Target, a bacterial thioredoxin family protein: MLKIQVVGSGCPSCQKLEAVCREIVSENQMEAEIEKITDFHQFADLGILLTPGLLINGKVASMGKIPVKATIKSWLDAANQ

Starting antibody Fv: VH: QVQLVQSGAEVKKPGASVKVSCKASGYTFTDHDINWMRQAPGQGLEWMGWIYIELSFTTYADKFQGRVTFTLDTSISTAYMELSRLRSDDTAVYYCARVGQEEEYFDAFDIWGQGTLVTVSS VL: DVVMTQSPLSLPVTLGQPASISCRSSQSFPELLFLLHLHWYLQKPGQSPQLLIYEASKRASGVPDRFSGSGSGTDFTLKISRVEAEDVGVYYCMQDIQSPITFGQGTKLEIK

A model of the two together, with the target as the first chain:
Amino acid sequence: MLKIQVVGSGCPSCQKLEAVCREIVSENQMEAEIEKITDFHQFADLGILLTPGLLINGKVASMGKIPVKATIKSWLDAANQ
Amino acid sequence: QVQLVQSGAEVKKPGASVKVSCKASGYTFTDHDINWMRQAPGQGLEWMGWIYIELSFTTYADKFQGRVTFTLDTSISTAYMELSRLRSDDTAVYYCARVGQEEEYFDAFDIWGQGTLVTVSS
Amino acid sequence: DVVMTQSPLSLPVTLGQPASISCRSSQSFPELLFLLHLHWYLQKPGQSPQLLIYEASKRASGVPDRFSGSGSGTDFTLKISRVEAEDVGVYYCMQDIQSPITFGQGTKLEIK
Repeated sequence: MLKIQVVGSGCPSCQKLEAVCREIVSENQMEAEIEKITDFHQFADLGILLTPGLLINGKVASMGKIPVKATIKSWLDAANQ
Repeated sequence: QVQLVQSGAEVKKPGASVKVSCKASGYTFTDHDINWMRQAPGQGLEWMGWIYIELSFTTYADKFQGRVTFTLDTSISTAYMELSRLRSDDTAVYYCARVGQEEEYFDAFDIWGQGTLVTVSS
Repeated sequence: DVVMTQSPLSLPVTLGQPASISCRSSQSFPELLFLLHLHWYLQKPGQSPQLLIYEASKRASGVPDRFSGSGSGTDFTLKISRVEAEDVGVYYCMQDIQSPITFGQGTKLEIK
């Protein structure tokens, strides 16, 4: 089961990243948990210095940007093996 | 050339609805999200919301929730904003704008439509 | 909502002189994060807004290097080293660190 954490300040791009992840998971019938983290006090402990942040299975995949959908799908596919 | 071209000015009565179109050209429409802003006469800019083109996901500012709807027709590279139950304080110039895309992602609006004046009067 | 307050609201400037516009946030956020979420637009008379500075300090394509931006804490500054006639218009800051996106009230720059 994939664990996806979306870290954000409440910005529109944070909402976009979460929606992209949910769409990929749904379209590809992946078993995944998606958690949205908005408490600034948790960001440093997660290794996120810039938002939006994306963690896949506890590892930081990106921060400070929204990767294109195909890139995120590639990362999720790799993590789901 | 990259541009957003909006529909023409409209005059409406209170209680009516208006639908403004925003046609993109010169770029791949689905690569850039669209935002809508308005500017009342002599006033500043006000954000109305964000439509995520590839996802058809939409965020509306709370002030407009329940009265505004953003839609798309990707076959003609066009975004729409519909505002219902119009009142006189909805008189404004309405703008669409795309979110810029660079090597590093950013949320600034790099291309704006020319604006559409909507006048609401009895 | 995050309120962005600009100062001054009216800025008459002599041609060739520097100008400075400030934009202050009503709320604090981690400083490095906020710098990525503050942008500046110029609306020339009769025109749509155009992007000037993004991510506090980065100039948009085609923007002359006499324009610069900086920020610290909740305070952000746009500077024009030498004002030219084409710089006339209304300057807006915008934050997108938190929904809803909000603009400052605008600073009208005029040649005196």

The site combined helical residues, including Pro12, Ser13, Gln15, Lys16, Ala19, Phe40 and Phe43, with the loops Ser9 to Cys11, Leu49 to Pro52 and Gly64 to Val68. Target residues carry no prefix, while H: and L: mark the antibody's heavy and light chains, each numbered sequentially. All structures and binding outcomes described here were computed, and none was measured.

The first mutant, L:L32D, replaced a CDR-L1 leucine that only grazed Leu50. Predicted affinity was essentially unchanged, so the starting design remained the baseline. The aspartate made no lasting contact, suggesting that the leucine had contributed little.

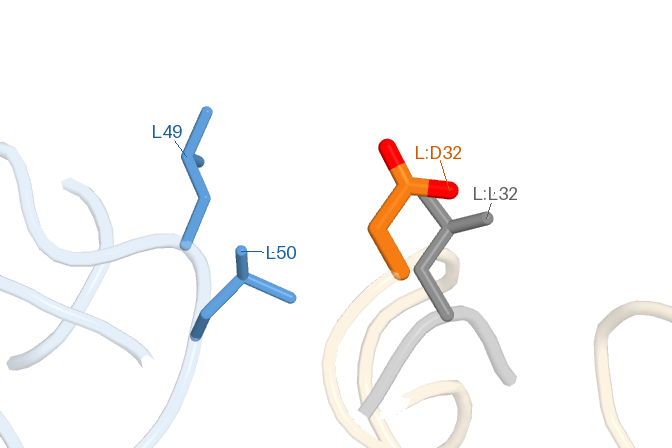
L:L32D near Leu49 and Leu50, with the old side chain gray, the new one orange and target residues blue. Throughout, dashed lines are the polar contacts of just the one model drawn; a bond that most other predictions lack is treated as absent in the text.

In CDR-L3, L:Q98R changed a glutamine that hydrogen-bonded to the Ser9 backbone. The mutant came out level in the prediction and was set aside. Arginine kept the bond, and L:Ile97 gained contact with Ser9. Either long polar side chain apparently served.

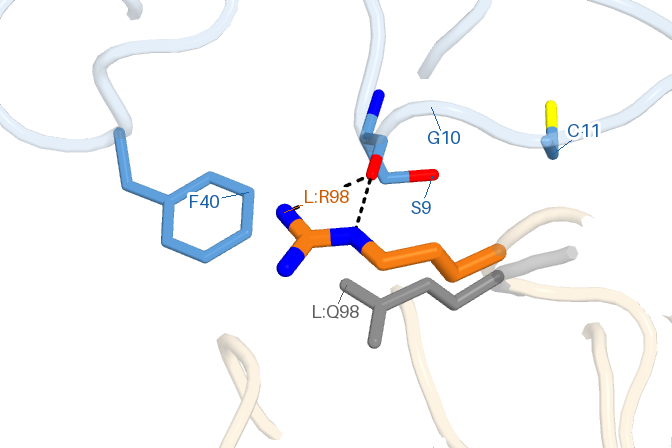
L:Q98R beside Ser9, Gly10, Cys11 and Phe40.

L:F29L removed an aromatic ring that rested against Phe40. By the model, binding was about as likely as before, and the baseline stood. Leucine made no steady contact, while L:His37 gained a hydrogen bond to the Thr51 backbone. The ring pairing seemed dispensable, or its loss was offset.

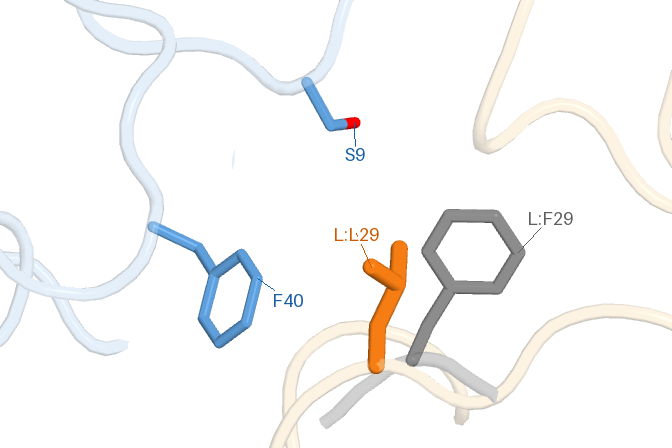
L:F29L with Ser9 and Phe40.

L:L36Q put a polar amide in place of a CDR-L1 leucine lying against Leu50. Predicted affinity rose, and this mutant became the baseline. Glutamine retained the Leu50 contact and hydrogen-bonded to the Thr51 backbone, while L:Leu33 reached Phe40. A branched hydrophobe may have fitted poorly beside this exposed backbone, so the gain need not have come from the new bond.

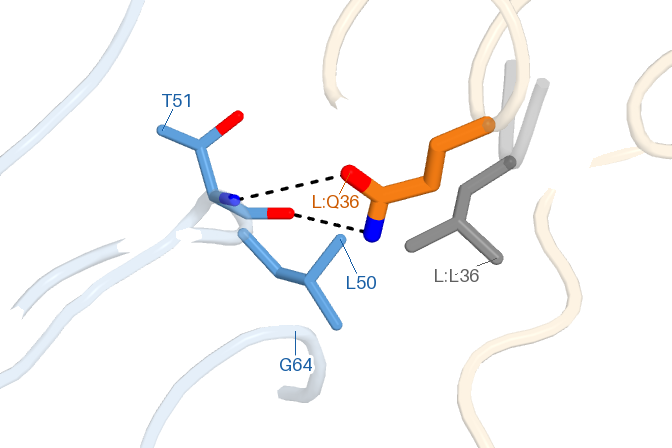
L:L36Q among Leu50, Thr51 and Gly64.

H:D33R reversed the charge of the CDR-H1 aspartate that formed a salt bridge with Lys16. Predicted affinity fell sharply, and the mutation was dropped. The antibody could no longer be placed reliably on the target. The likely cause was the exchange of an attractive charge pair for a bulky, repulsive one.

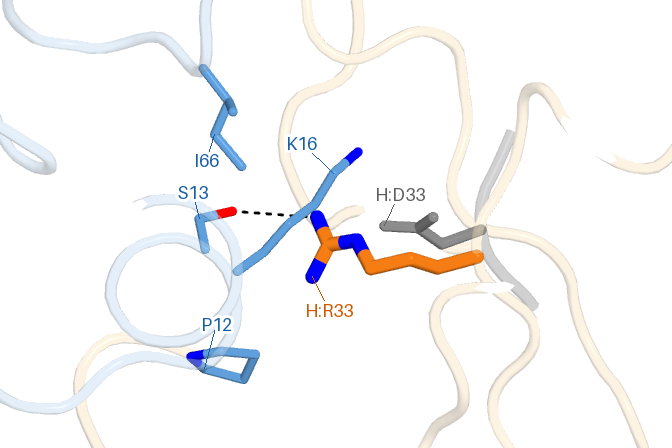
H:D33R with Pro12, Ser13, Lys16 and Ile66.

L:I97T altered a CDR-L3 residue whose backbone hydrogen-bonded to Ser9 and Cys11. The prediction hardly moved, and isoleucine stayed. Both bonds survived, as expected for main-chain interactions, although H:Leu55 lost contact with Glu23 and H:Phe57 with Ala19.

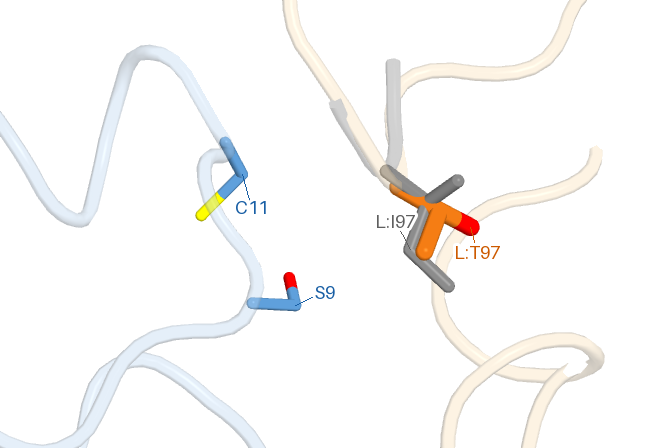
L:I97T next to Ser9 and Cys11.

L:I97L moved the side-chain branch of that same backbone-bonded isoleucine. Predicted affinity held steady, leaving the baseline in place. Leucine preserved both bonds and added packing against Ser9, while H:Leu55 again left Glu23. Side-chain identity appeared to matter little here.

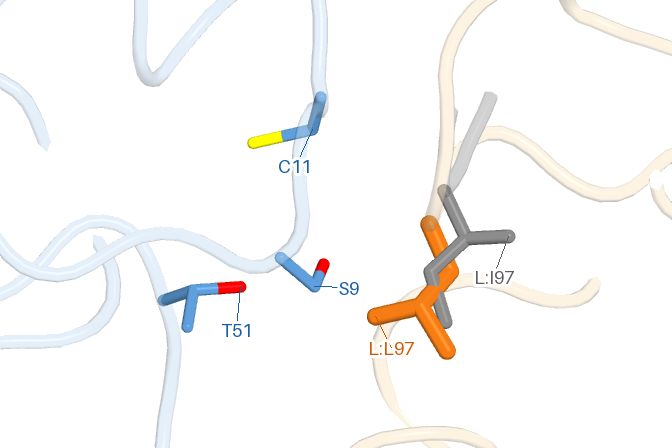
L:I97L with Ser9, Cys11 and Thr51.

L:L33I reshaped a CDR-L1 leucine nestled among Phe40, Phe43, Leu50 and Thr51. It tied with the baseline in the prediction and was not kept. Isoleucine held Phe43 and Thr51 but traded Phe40 and Leu50 for Leu49, so this largely hydrophobic patch seemed to accept either shape.

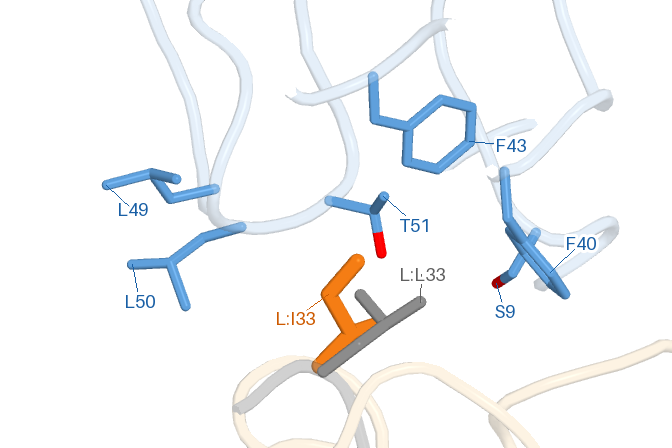
L:L33I amid Ser9, Phe40, Phe43, Leu49, Leu50 and Thr51.

In CDR-H2, H:Y52H substituted a smaller ring for the tyrosine lying against Lys16. The mutant was predicted to bind more weakly and was discarded. Histidine still touched Lys16, though L:Leu33 lost Phe40. The smaller, more polar ring probably covered the lysine's hydrocarbon stem less well.

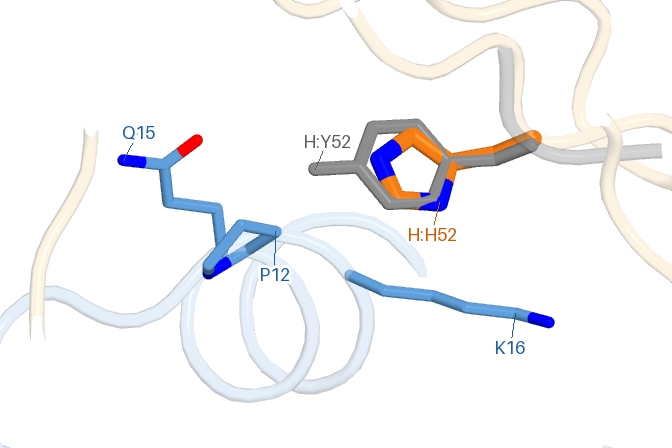
H:Y52H beside Pro12, Gln15 and Lys16.

The double mutant L:D96I/I101L changed two CDR-L3 residues, an aspartate at the fringe of Cys11 and Pro12 and an isoleucine packed against Pro12. Predicted affinity stayed about the same, and neither mutation was retained. Both new residues kept their predecessors' contacts. Elsewhere, H:Phe106 gained Ser13 and L:Leu32 gained Leu49, while H:Asp107 lost its hydrogen bond to Ser13 and H:Leu55 lost Glu23. These shifts may have cancelled out.

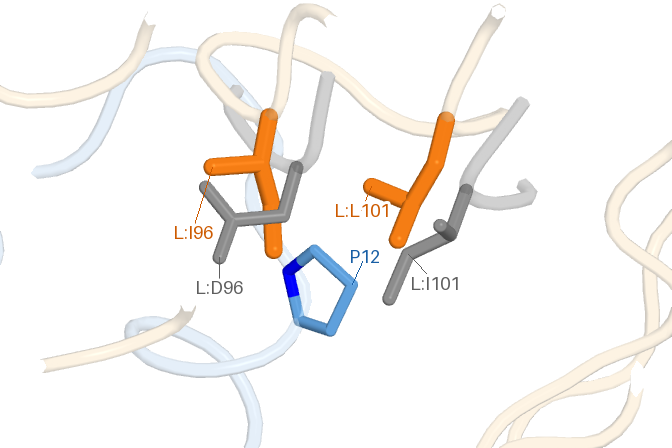
L:D96I/I101L around Pro12.

H:E54Y placed an aromatic ring where a CDR-H2 glutamate had brushed Glu23. It came out behind in the prediction, so glutamate stayed. Tyrosine made only glancing contact with Lys69. Such marginal contacts did not explain the decline, although losing a negative charge near target lysines may have mattered.

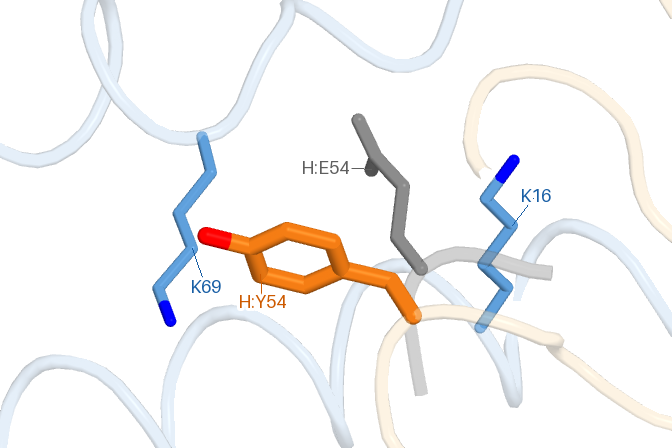
H:E54Y with Lys16 and Lys69.

L:D96T gave a small, neutral, polar side chain to the position where aspartate skirted Cys11 and Pro12. Predicted affinity increased, making this the new baseline. Threonine itself remained peripheral, but in CDR-H3, H:Glu103 formed a salt bridge with Lys65 and H:Phe106 met Ser13. H:Leu55 lost Glu23, and L:Leu33 lost Phe40. The benefit was probably indirect, through the seating of CDR-H3. Charge removal alone might not account for it, since isoleucine here had brought no gain when paired with L:I101L.

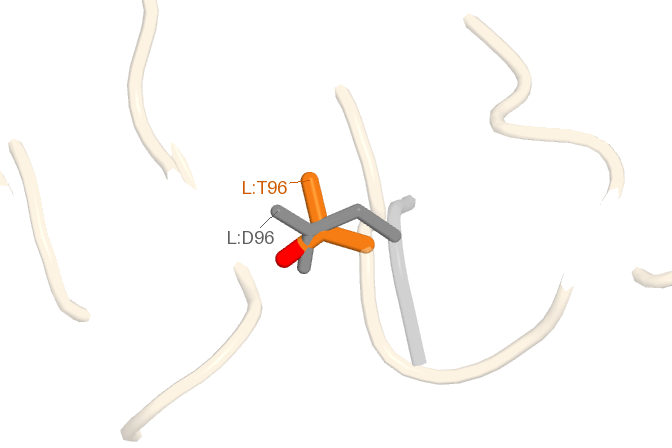
L:D96T, with no target residue near enough to be drawn.

L:F29Y/I97V changed a phenylalanine that by then had no steady target contact, along with the isoleucine whose backbone bonded to Ser9 and Cys11. The pair was no more likely to bind, by the model, and was set aside. Tyrosine lay against Ser9 and Phe40, valine kept the backbone bonds, and L:Leu33 shifted from Leu50 to Ser9. However, L:His37 lost Cys11 and L:Gln98 lost its bond to Ser9, suggesting that contacts were merely redistributed.

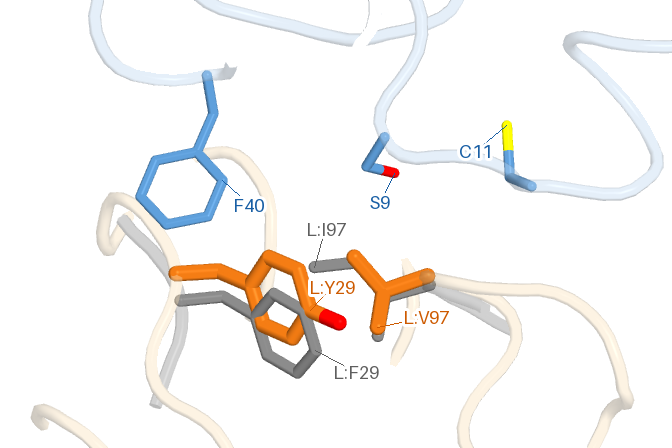
L:F29Y/I97V with Ser9, Cys11 and Phe40.

H:Y52I replaced the tyrosine that, in this baseline, touched Pro12 and Lys16 and hydrogen-bonded to the Pro12 backbone. Predicted affinity decreased, and tyrosine was retained. Isoleucine kept only Lys16. Although H:Trp50 gained Lys16 and H:Leu55 gained Ala19, the links from H:Thr59 to Gln15, H:Glu103 to Lys65 and L:Ser99 to Pro12 disappeared. Together with the histidine result, this suggested that the helix was best matched by tyrosine's broad ring and long reach.

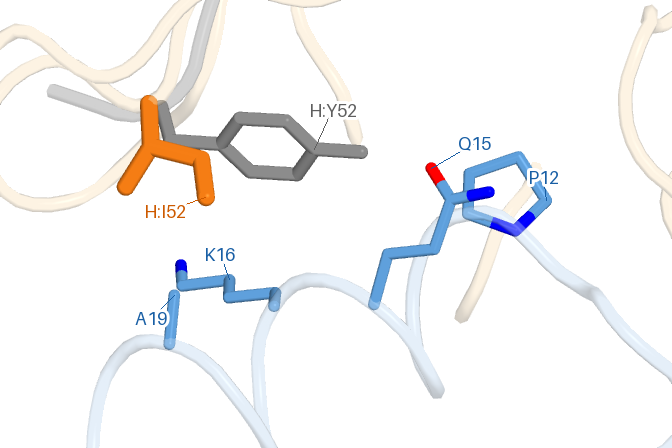
H:Y52I near Pro12, Gln15, Lys16 and Ala19.

L:Q36G removed the side chain that contacted Leu50 and bonded to the Thr51 backbone. There was no appreciable change in predicted affinity, and glutamine stayed. Glycine made no stable contact, while H:Phe106 gained Gly64. The glutamine's hydrogen bond thus looked dispensable, and its earlier advantage may have come from displacing leucine.

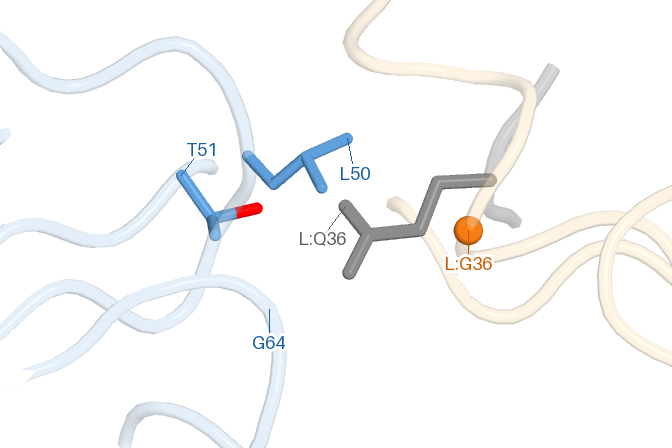
L:Q36G with Leu50, Thr51 and Gly64.

L:L33I/Q36Y changed both the leucine touching Phe43, Leu50 and Thr51 and the glutamine touching Leu50 and Thr51. This mutant was predicted to bind more tightly and became the baseline. Isoleucine sat against Phe43, Leu49 and Thr51, while tyrosine spanned Leu50 and Gly64 and hydrogen-bonded to the Gly64 backbone. H:Phe106 also gained Gly64, and L:His37 lost Cys11. A ring bridging two target loops was a plausible source of the gain, given that L:L33I alone had been neutral on an earlier baseline, but tyrosine was never tried separately.

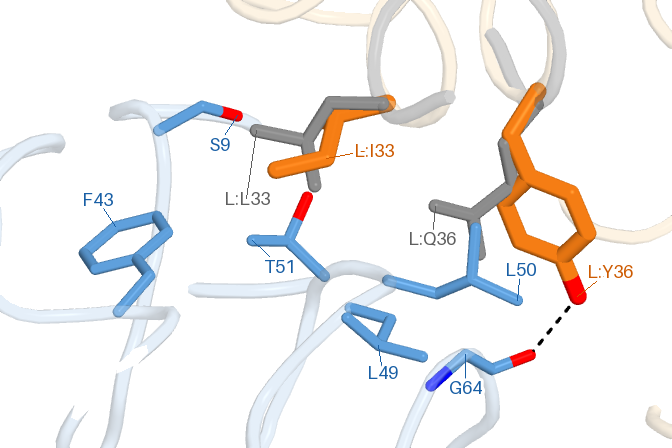
L:L33I/Q36Y among Phe43, Leu49, Leu50, Thr51 and Gly64.

L:L32W enlarged the leucine that lightly touched Leu49 and Leu50. By the model, the mutant was less likely to bind, and it was dropped. Tryptophan packed against Leu49 and hydrogen-bonded to its backbone, while L:Ile33 lost its own Leu49 contact. The bulky indole may have gained its contacts at the expense of a better-placed neighbor.

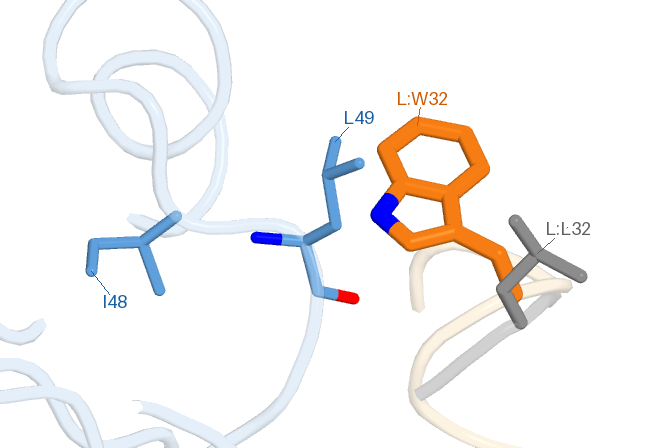
L:L32W beside Ile48 and Leu49.

H:D33P/T59K replaced the aspartate paired with Lys16 and the CDR-H2 threonine hydrogen-bonded to Gln15. It came out far behind in the prediction and was rejected. No dependable binding geometry emerged. Loss of the salt bridge would fit the earlier arginine result, but proline's backbone constraint or the added lysine could also have contributed.

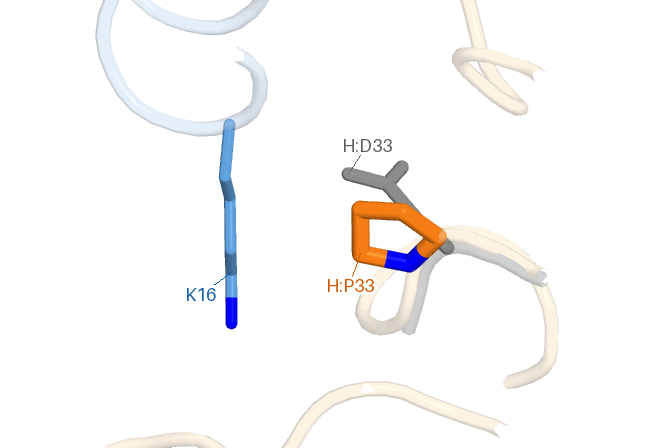
H:D33P near Lys16, with the previous antibody superimposed on the new pose.

The best design overall carried L:L33I/L36Y/D96T relative to the start: VH: QVQLVQSGAEVKKPGASVKVSCKASGYTFTDHDINWMRQAPGQGLEWMGWIYIELSFTTYADKFQGRVTFTLDTSISTAYMELSRLRSDDTAVYYCARVGQEEEYFDAFDIWGQGTLVTVSS VL: DVVMTQSPLSLPVTLGQPASISCRSSQSFPELIFLYHLHWYLQKPGQSPQLLIYEASKRASGVPDRFSGSGSGTDFTLKISRVEAEDVGVYYCMQTIQSPITFGQGTKLEIK

It came out far ahead of the starting antibody in the prediction, and its interface was modelled with moderate confidence.

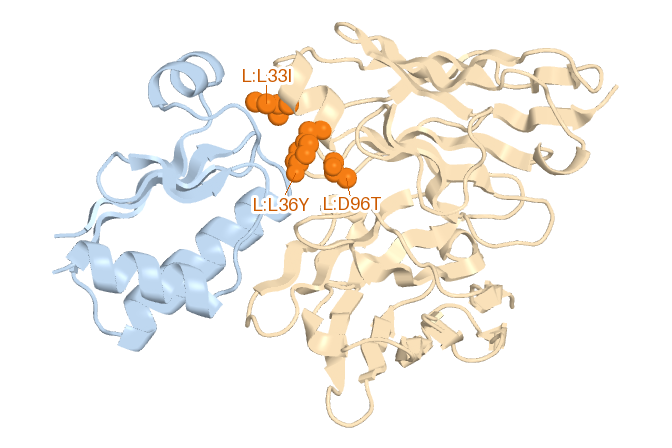
The whole final complex, with the target pale blue, the antibody pale orange and side chains that differ from the start as orange spheres.

Against the helix bearing Pro12, Gln15 and Lys16, the predictions favored keeping the negative charge of H:Asp33 and the large phenolic ring of H:Tyr52. Around them, H:Trp50, H:Leu55, H:Phe57 and H:Phe106 supplied hydrophobic packing, though none was mutated. CDR-L3 held Ser9 to Cys11 mainly through backbone hydrogen bonds and tolerated several side chains, with a small, neutral threonine preferred at L:96. In CDR-L1, the favored combination was an aliphatic residue at L:33 against Phe43 and Thr51, with tyrosine at L:36 reaching from Leu50 to Gly64. The predictions argued against a positive charge facing Lys16, a smaller residue at H:52, tyrosine in place of H:Glu54, and tryptophan's bulk at L:32.